The binder covered a mostly helical surface of the transposase InsH N-terminal domain-containing protein, where hydrophobic side chains lay between charged ones. The starting design was a 74-residue minibinder that met this surface with its first and third helices and its C-terminal tail.

Target sequence: MLNNKYYNEFFEIGQQKINFSFFELCLPDDDPVYTLKKVMEELDFSGLLANCSDKGRIGYNPIMMYAVVTYANMRGVRAVDRIVELCERDLAFIWLTKGQRPKRDAFYEFKNKKTDG

Starting binder: SEEEEKEKKRYRKLLRKLIDALADISEEHGDDEGDERIRMLKARLSEDLDPEEDKEALKIAFKILIKFFDSIIQ

The predicted pose of the binder on its target:
């Protein structure tokens, strides 16, 4: 579902790329997180998104959550509390989440929705 | 070109990290098919492939990770 609202939001499809940003000044150009997001844009998320049937409530963009968990695993981090800390303090994770701070419950809700399939 | 070499270096850096993560997860699951695919991805790191082939290997690695999704969060 390349035109899915979560896909378009996370990869900023149809938005002006306004940015500058603080991140361009403080996060090195060669940070692997940029390459992660670029490659992820070419993936098929239809399986992941099919398990997210009720999106109007609470919860974060599932593609964003997948990116966060994937990158944490690449950094050798799989414990939820450590991933939460990365999203609060690590520039690459803050960039991935656009400053959103998913907490422990959000990660477990994300995991539970994926397994409902 | 120098720009192509930088891009190749970025893809290979990311691919190596992803393969290491997958190997740890696949070992926990004992999935023979997953182990075979991971071994083939590791072999590609030993080859001097162009950036497009490295990008395709990354996509395969991500698809394998999705299969192990339940194991990537503790």
């Amino acid at each position: 579902m390349l035109n899915n609202k979560y896909y378009n939001e996370f990869f900023e499809i149809g938005q002006q790329k306004i940015n500058f940003s603080f991140f361009e000044l403080c996060l090195p150009d060669d940070d692997p997180v940029y390459t992660l997001k670029k490659v992820m844009e070419e993936l098929d998320f239809s399986g992941l998104l099919a398990n997210c049937s009720d999106k109007g409530r609470i919860g974060y963009n599932p593609i964003m959550m997948y990116a966060v968990v994937t990158y944490a695993n690449m950094r050798g981090v799989r414990a939820v509390d450590r991933i939460v800390e990365l999203c609060e303090r690590d520039l690459a994770f803050i960039w991935l989440t656009k400053g959103q701070r998913p907490k422990r419950d959000a990660f477990y809700e994300f995991k539970n929705k994926k397994t409902d399939g | 070109s120098e720009e192509e070499e930088k891009e190749k270096k970025r893809y290979r850096k990311l691919l190596r990290k992803l393969i290491d993560a997958l190997a740890d997860i696949s070992e926990e699951h004992g999935d023979d098919e997953g182990d075979e695919r991971i071994r083939m991805l590791k072999a590609r790191l030993s080859e001097d492939l162009d950036p497009e082939e490295d990008k395709e290997a990354l996509k395969i690695a991500f698809k394998i990770l999705i299969k192990f999704f339940d194991s990537i969060i503790q």

All structures and effects on binding below came from prediction, not from measurement at the bench.

Mutant 1 was L14W/L18Y/F62E. On binder helix 1, L14 had touched target T35, L36 and M74, and L18 had touched target M74. On helix 3, F62 had sat against target L36, V39, M40, L43 and T70. The variant showed poorer predicted binding and could not be placed reliably. A carboxylate in that hydrophobic patch was a plausible cause, although the two larger aromatics could also have contributed.

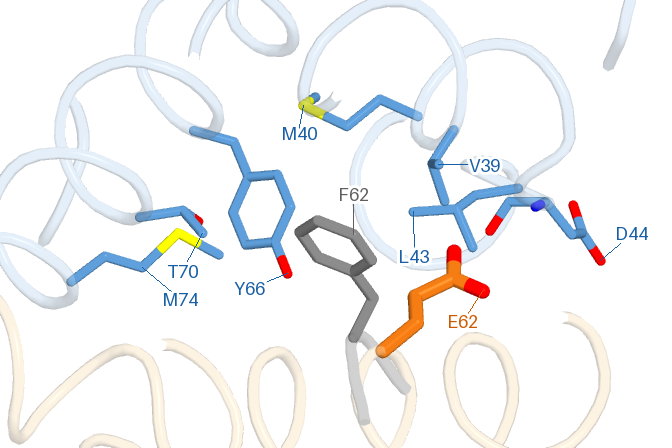
F62E laid onto the earlier pose near target V39, M40, L43 and Y66, with the old side chain gray, the new one orange and target residues blue. Dashes in these pictures mark polar contacts in a single prediction; a bond that most other predictions lack is treated as absent in the text.

Mutant 2, L58A, shortened a helix 3 leucine that had rested on target V39. By prediction, L58A probably improved binding, and it became the running best. The alanine only grazed target V39, which binder L14 now reached. Removing bulk may have let helix 1 settle closer.

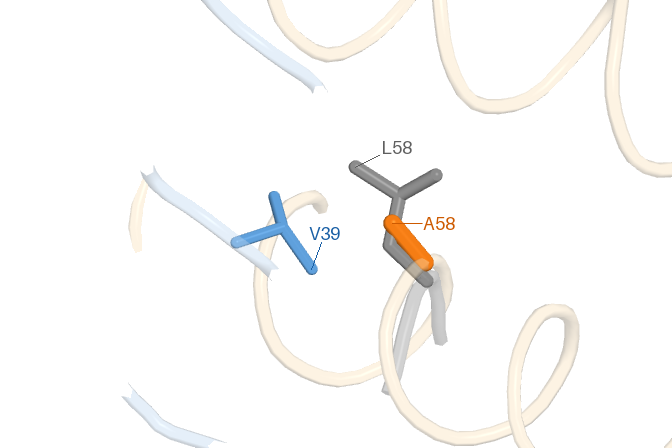
L58A beside target V39.

Mutant 3, L14Q, put an amide where leucine had touched target T35, L36, V39 and M74. Against the running best, it lost heavily on predicted affinity. No dependable complex emerged, probably because these largely nonpolar neighbours offered glutamine few hydrogen-bond partners.

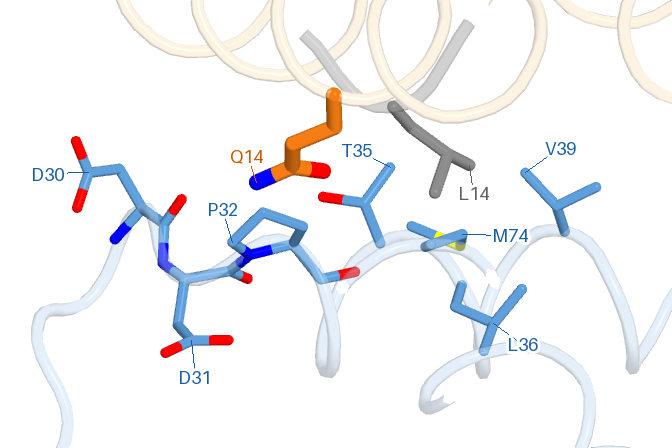
L14Q laid onto the earlier pose near target T35, L36, V39 and M74.

Mutant 4 was A58P/K59L. Binder A58 had grazed target V39, while K59 had lain against target E42 and L43, forming a salt bridge with the former. The edits were predicted to render the binder far less potent, and its placement was uncertain. Proline may have distorted helix 3, and leucine could not keep the charge pair, but these effects were not separated.

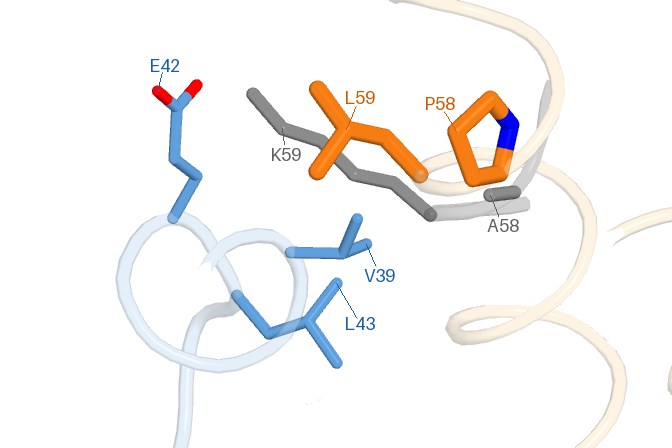
A58P and K59L with target V39, E42 and L43.

Mutant 5, A58V, enlarged the alanine at the edge of target V39. The variant showed poorer computed binding. Valine packed against target V39 while binder L14 lost that contact, suggesting that the two binder positions competed for room.

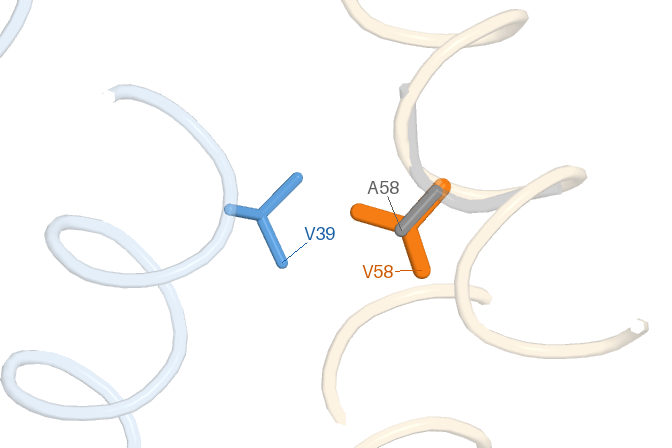
A58V beside target V39.

Mutant 6, L18A/L65R, replaced leucines that had touched target M74 and T70, respectively. The pair probably impaired binding severely, according to the model, which found no convincing pose. Lost packing at binder position 18, a buried charge at 65, or both could have been responsible.

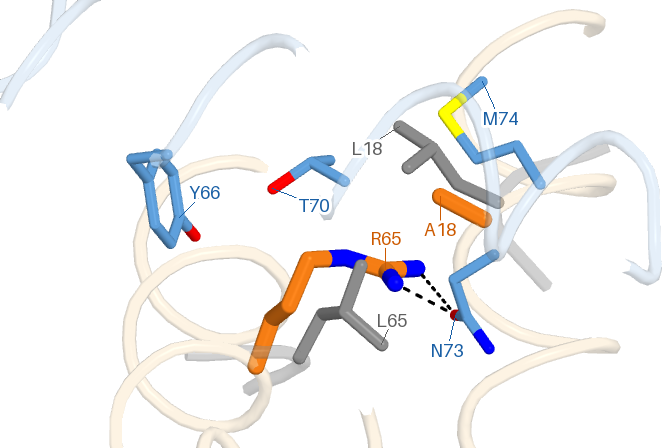
L18A and L65R with target Y66, T70, N73 and M74.

Mutant 7 was L14A/E56D. Binder L14 had spanned target T35, L36, V39 and M74, and binder E56 had sat near the like charge of target E42. Against the running best, the variant lost by a wide margin on predicted affinity. A14 reached only target T35, and D56 made no lasting contact. Binder K17 also let go of target M74, and binder K59 of target E42. Alanine was probably too small to fill the leucine's space, though its effect was not isolated.

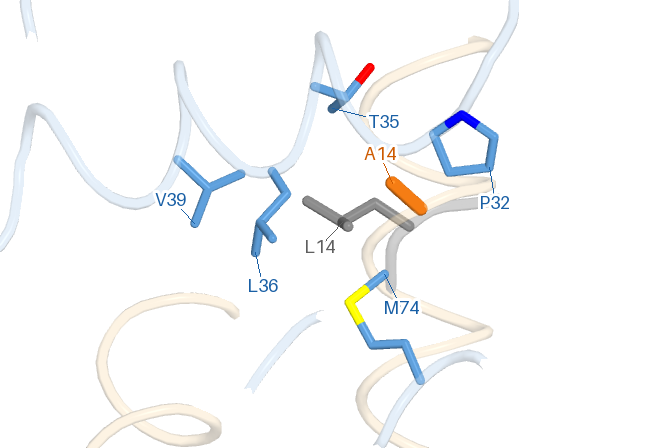
L14A with target P32, T35, L36, V39 and M74.

Mutant 8, A21S/A58L, changed an alanine on target N73 and restored the leucine beside target V39. The edits were expected to leave the binder less potent. S21 hydrogen-bonded to target R78 and L58 touched target V39 and L43, but binder L14 lost target T35 and V39. This again fitted crowding at position 58, with serine's share unknown.

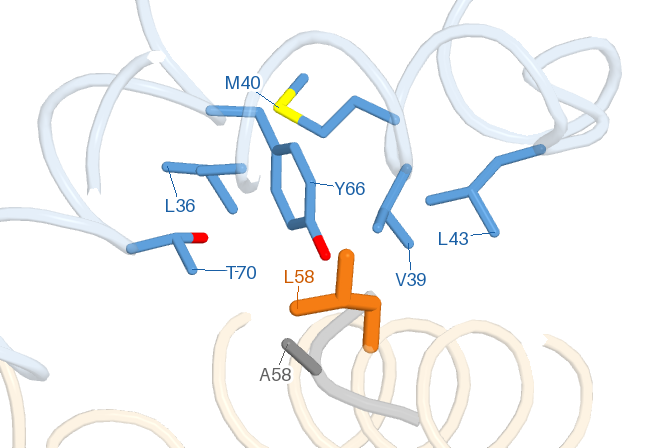
A58L near target L36, V39 and L43, with the old binder laid onto the new pose.

Mutant 9 was Y11F/F69V. Binder Y11 had touched target T35 and V39, and F69 had touched target Y66, F110, K111 and K114. The variant showed better predicted binding, and both edits joined L58A in the running best. F11 added target P32, L36 and M74, taking over ground from binder L14, while the new valine kept only target K111 and K114. Losing the hydroxyl may have let the ring sit deeper among nonpolar residues, but neither edit was tested alone.

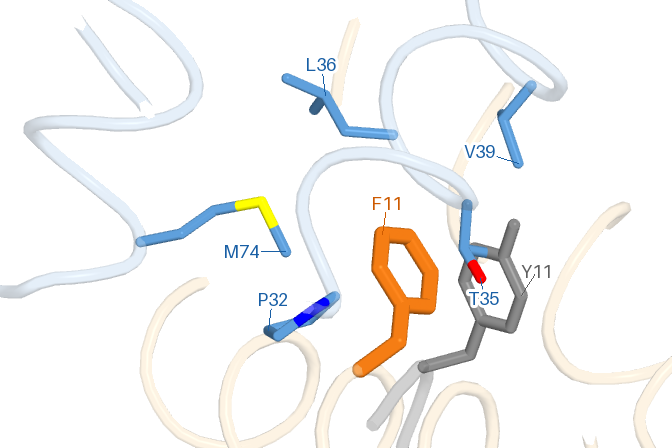
Y11F near target P32, T35, L36, V39 and M74, with the old binder laid onto the new pose.

Mutant 10 was L14E/L18M. By then binder L14 lay against target P32, Y71, M74 and R75, and L18 against target N73 and M74. The prediction was that the pair probably impaired binding greatly, and no trustworthy pose remained. The cost of burying glutamate would fit the other results at position 14, though methionine could have contributed.

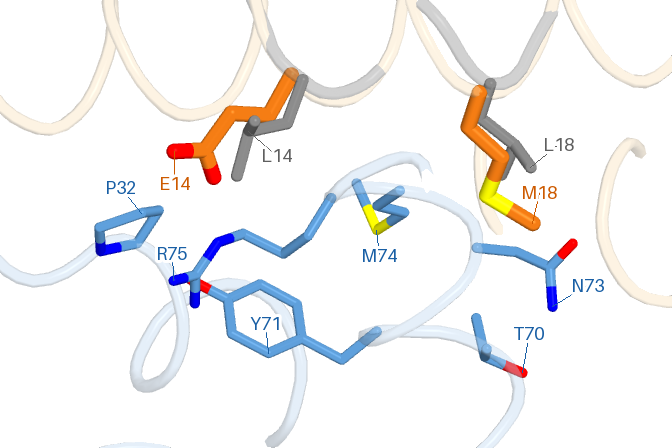
L14E and L18M laid onto the earlier pose near target P32, Y71, N73, M74 and R75.

Mutant 11 was D24R/I72L. Binder D24 had no stable partner, whereas I72 had touched target V69 and N73, with a backbone hydrogen bond to the latter. Against the running best, the variant won on predicted affinity, and both edits were kept. L72 preserved those contacts, and R24 hydrogen-bonded to the backbone of target N73. The pose shifted, with helix 1 leaving target D29 and D30 and gaining contacts at T35, N73 and M74. Arginine's reach may have helped, as may leucine's different shape.

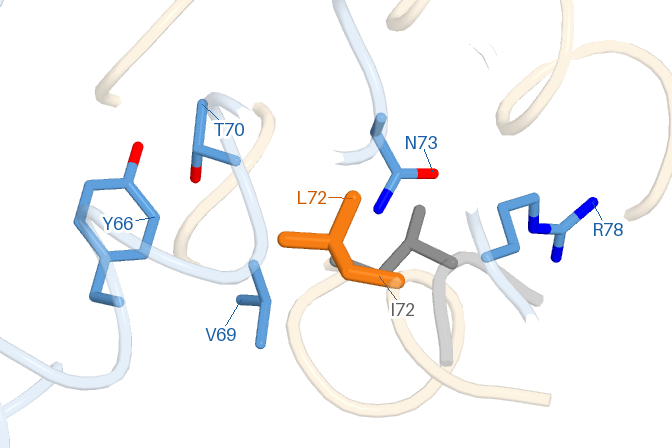
I72L with target V69, T70, N73 and R78.

Mutant 12 was A21I/F62L/I66F. Binder A21 had touched target N73 and M74, F62 had covered target L36, V39, M40, L43, Y66 and T70, and I66 had met target L48 and Y66. The edits were predicted to render the binder more potent, and all were carried forward. I21 kept the alanine's partners, L62 gave up target M40 and T70, and F66 added target L43 and F45. Binder E7 and R10 gained salt bridges to target K38 and D29, respectively. Moving the aromatic ring one helical turn along may have filled the surface better, though no single edit could be credited.

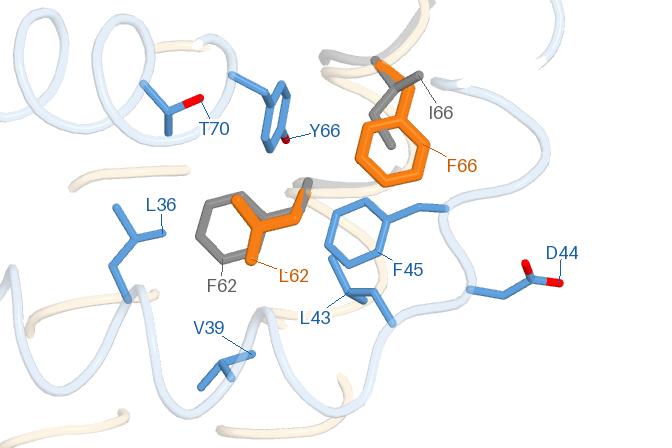
F62L and I66F with target L36, V39, L43, F45 and Y66.

Mutant 13, L62R, replaced the leucine lying among target L36, V39, L43 and Y66. The variant showed much poorer predicted binding and had no reliable placement. As with glutamate earlier, a charge seemed ill suited to this hydrophobic site.

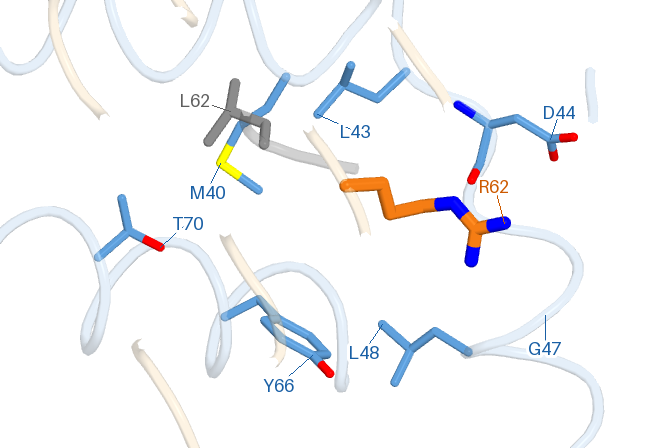
L62R with target M40, L43, Y66 and T70.

Mutant 14, R10K, changed the arginine paired with target D29. In the model, it probably made no difference to binding, and it was not kept. Lysine lost the salt bridge and only brushed target T35, suggesting that this peripheral pair contributed little.

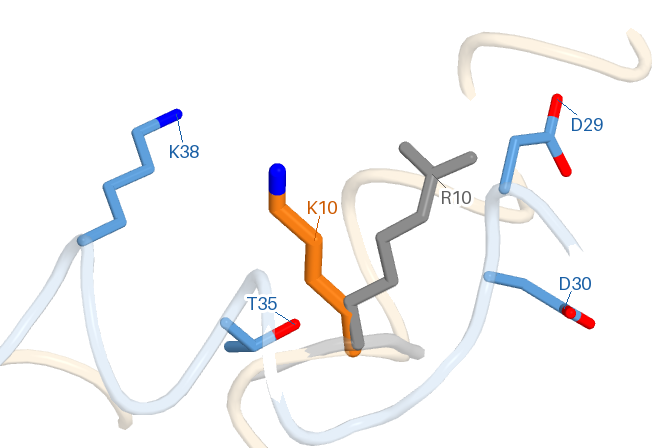
R10K with target D29, D30, T35 and K38.

Mutant 15, V69A, trimmed the binder valine that had touched target Y66, F110 and K114. It roughly tied with the running best on predicted affinity, so valine stayed. Alanine still reached target Y66 and F110, so bulk appeared unnecessary here.

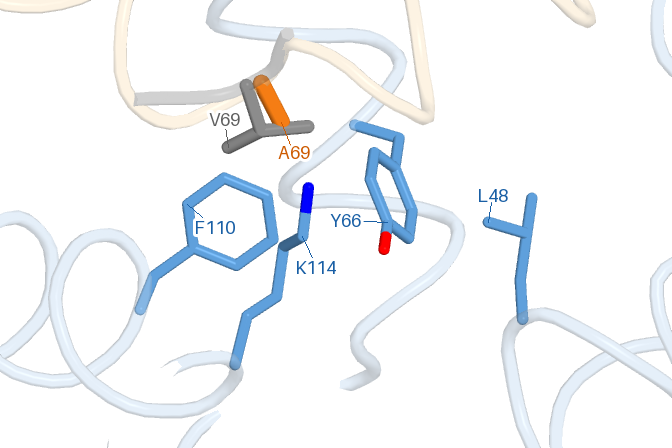
V69A with target Y66, F110 and K114.

Mutant 16 was I60E/K63M/S71R. Binder I60 had no consistent target contact, K63 had rested on target L43, and S71 had skimmed target R78. The edits were expected to leave the binder about equally potent and were not adopted. Each new residue behaved much like the old one, although binder F66 lost target L43. These positions probably lay too far toward the rim to matter much.

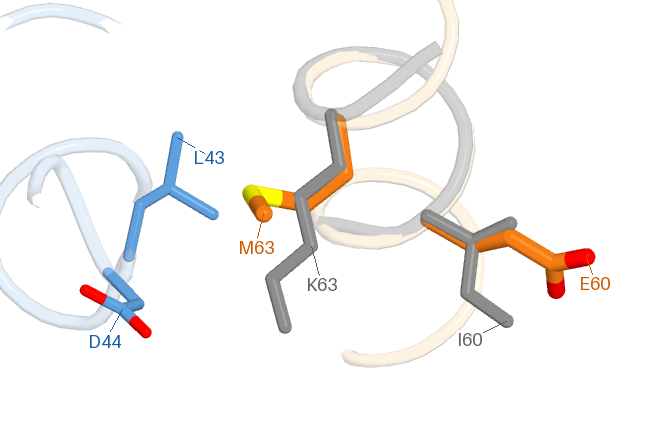
K63M and I60E with target L43 and D44.

The overall best was mutant 12, carrying Y11F/A21I/D24R/L58A/F62L/I66F/F69V/I72L. It was predicted to bind far better than the starting design, with a confidently modelled interface.

Final binder: SEEEEKEKKRFRKLLRKLIDILARISEEHGDDEGDERIRMLKARLSEDLDPEEDKEAAKIALKILFKFVDSLIQ

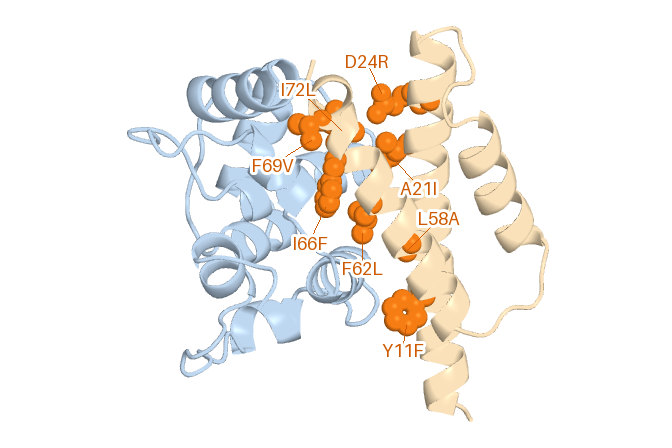
The final complex, with the target pale blue, the binder pale orange and side chains that differ from the start as orange spheres.

The predictions favored a hydrophobic face across both helices. Binder F11, L14, L18 and I21 covered target T35, L36, V39, N73 and M74, while binder L62, L65 and F66 covered the patch around target L43, F45, L48 and Y66. Binder L72 lay on target V69 and N73. Single edits gave the clearest support for leucine over a polar residue at binder position 14, a nonpolar residue at 62, and alanine at 58; a small side chain sufficed at 69. Salt bridges to target K38, E42 and R78 lined the rim, though none was tested alone, and the one to D29 appeared dispensable. The predictions argued against polarity at binder position 14, charge at 62 and bulk at 58. With less certainty, because the edits came in combination, they also disfavored resizing L14, replacing L18, charging position 65, and introducing proline at 58 while removing K59.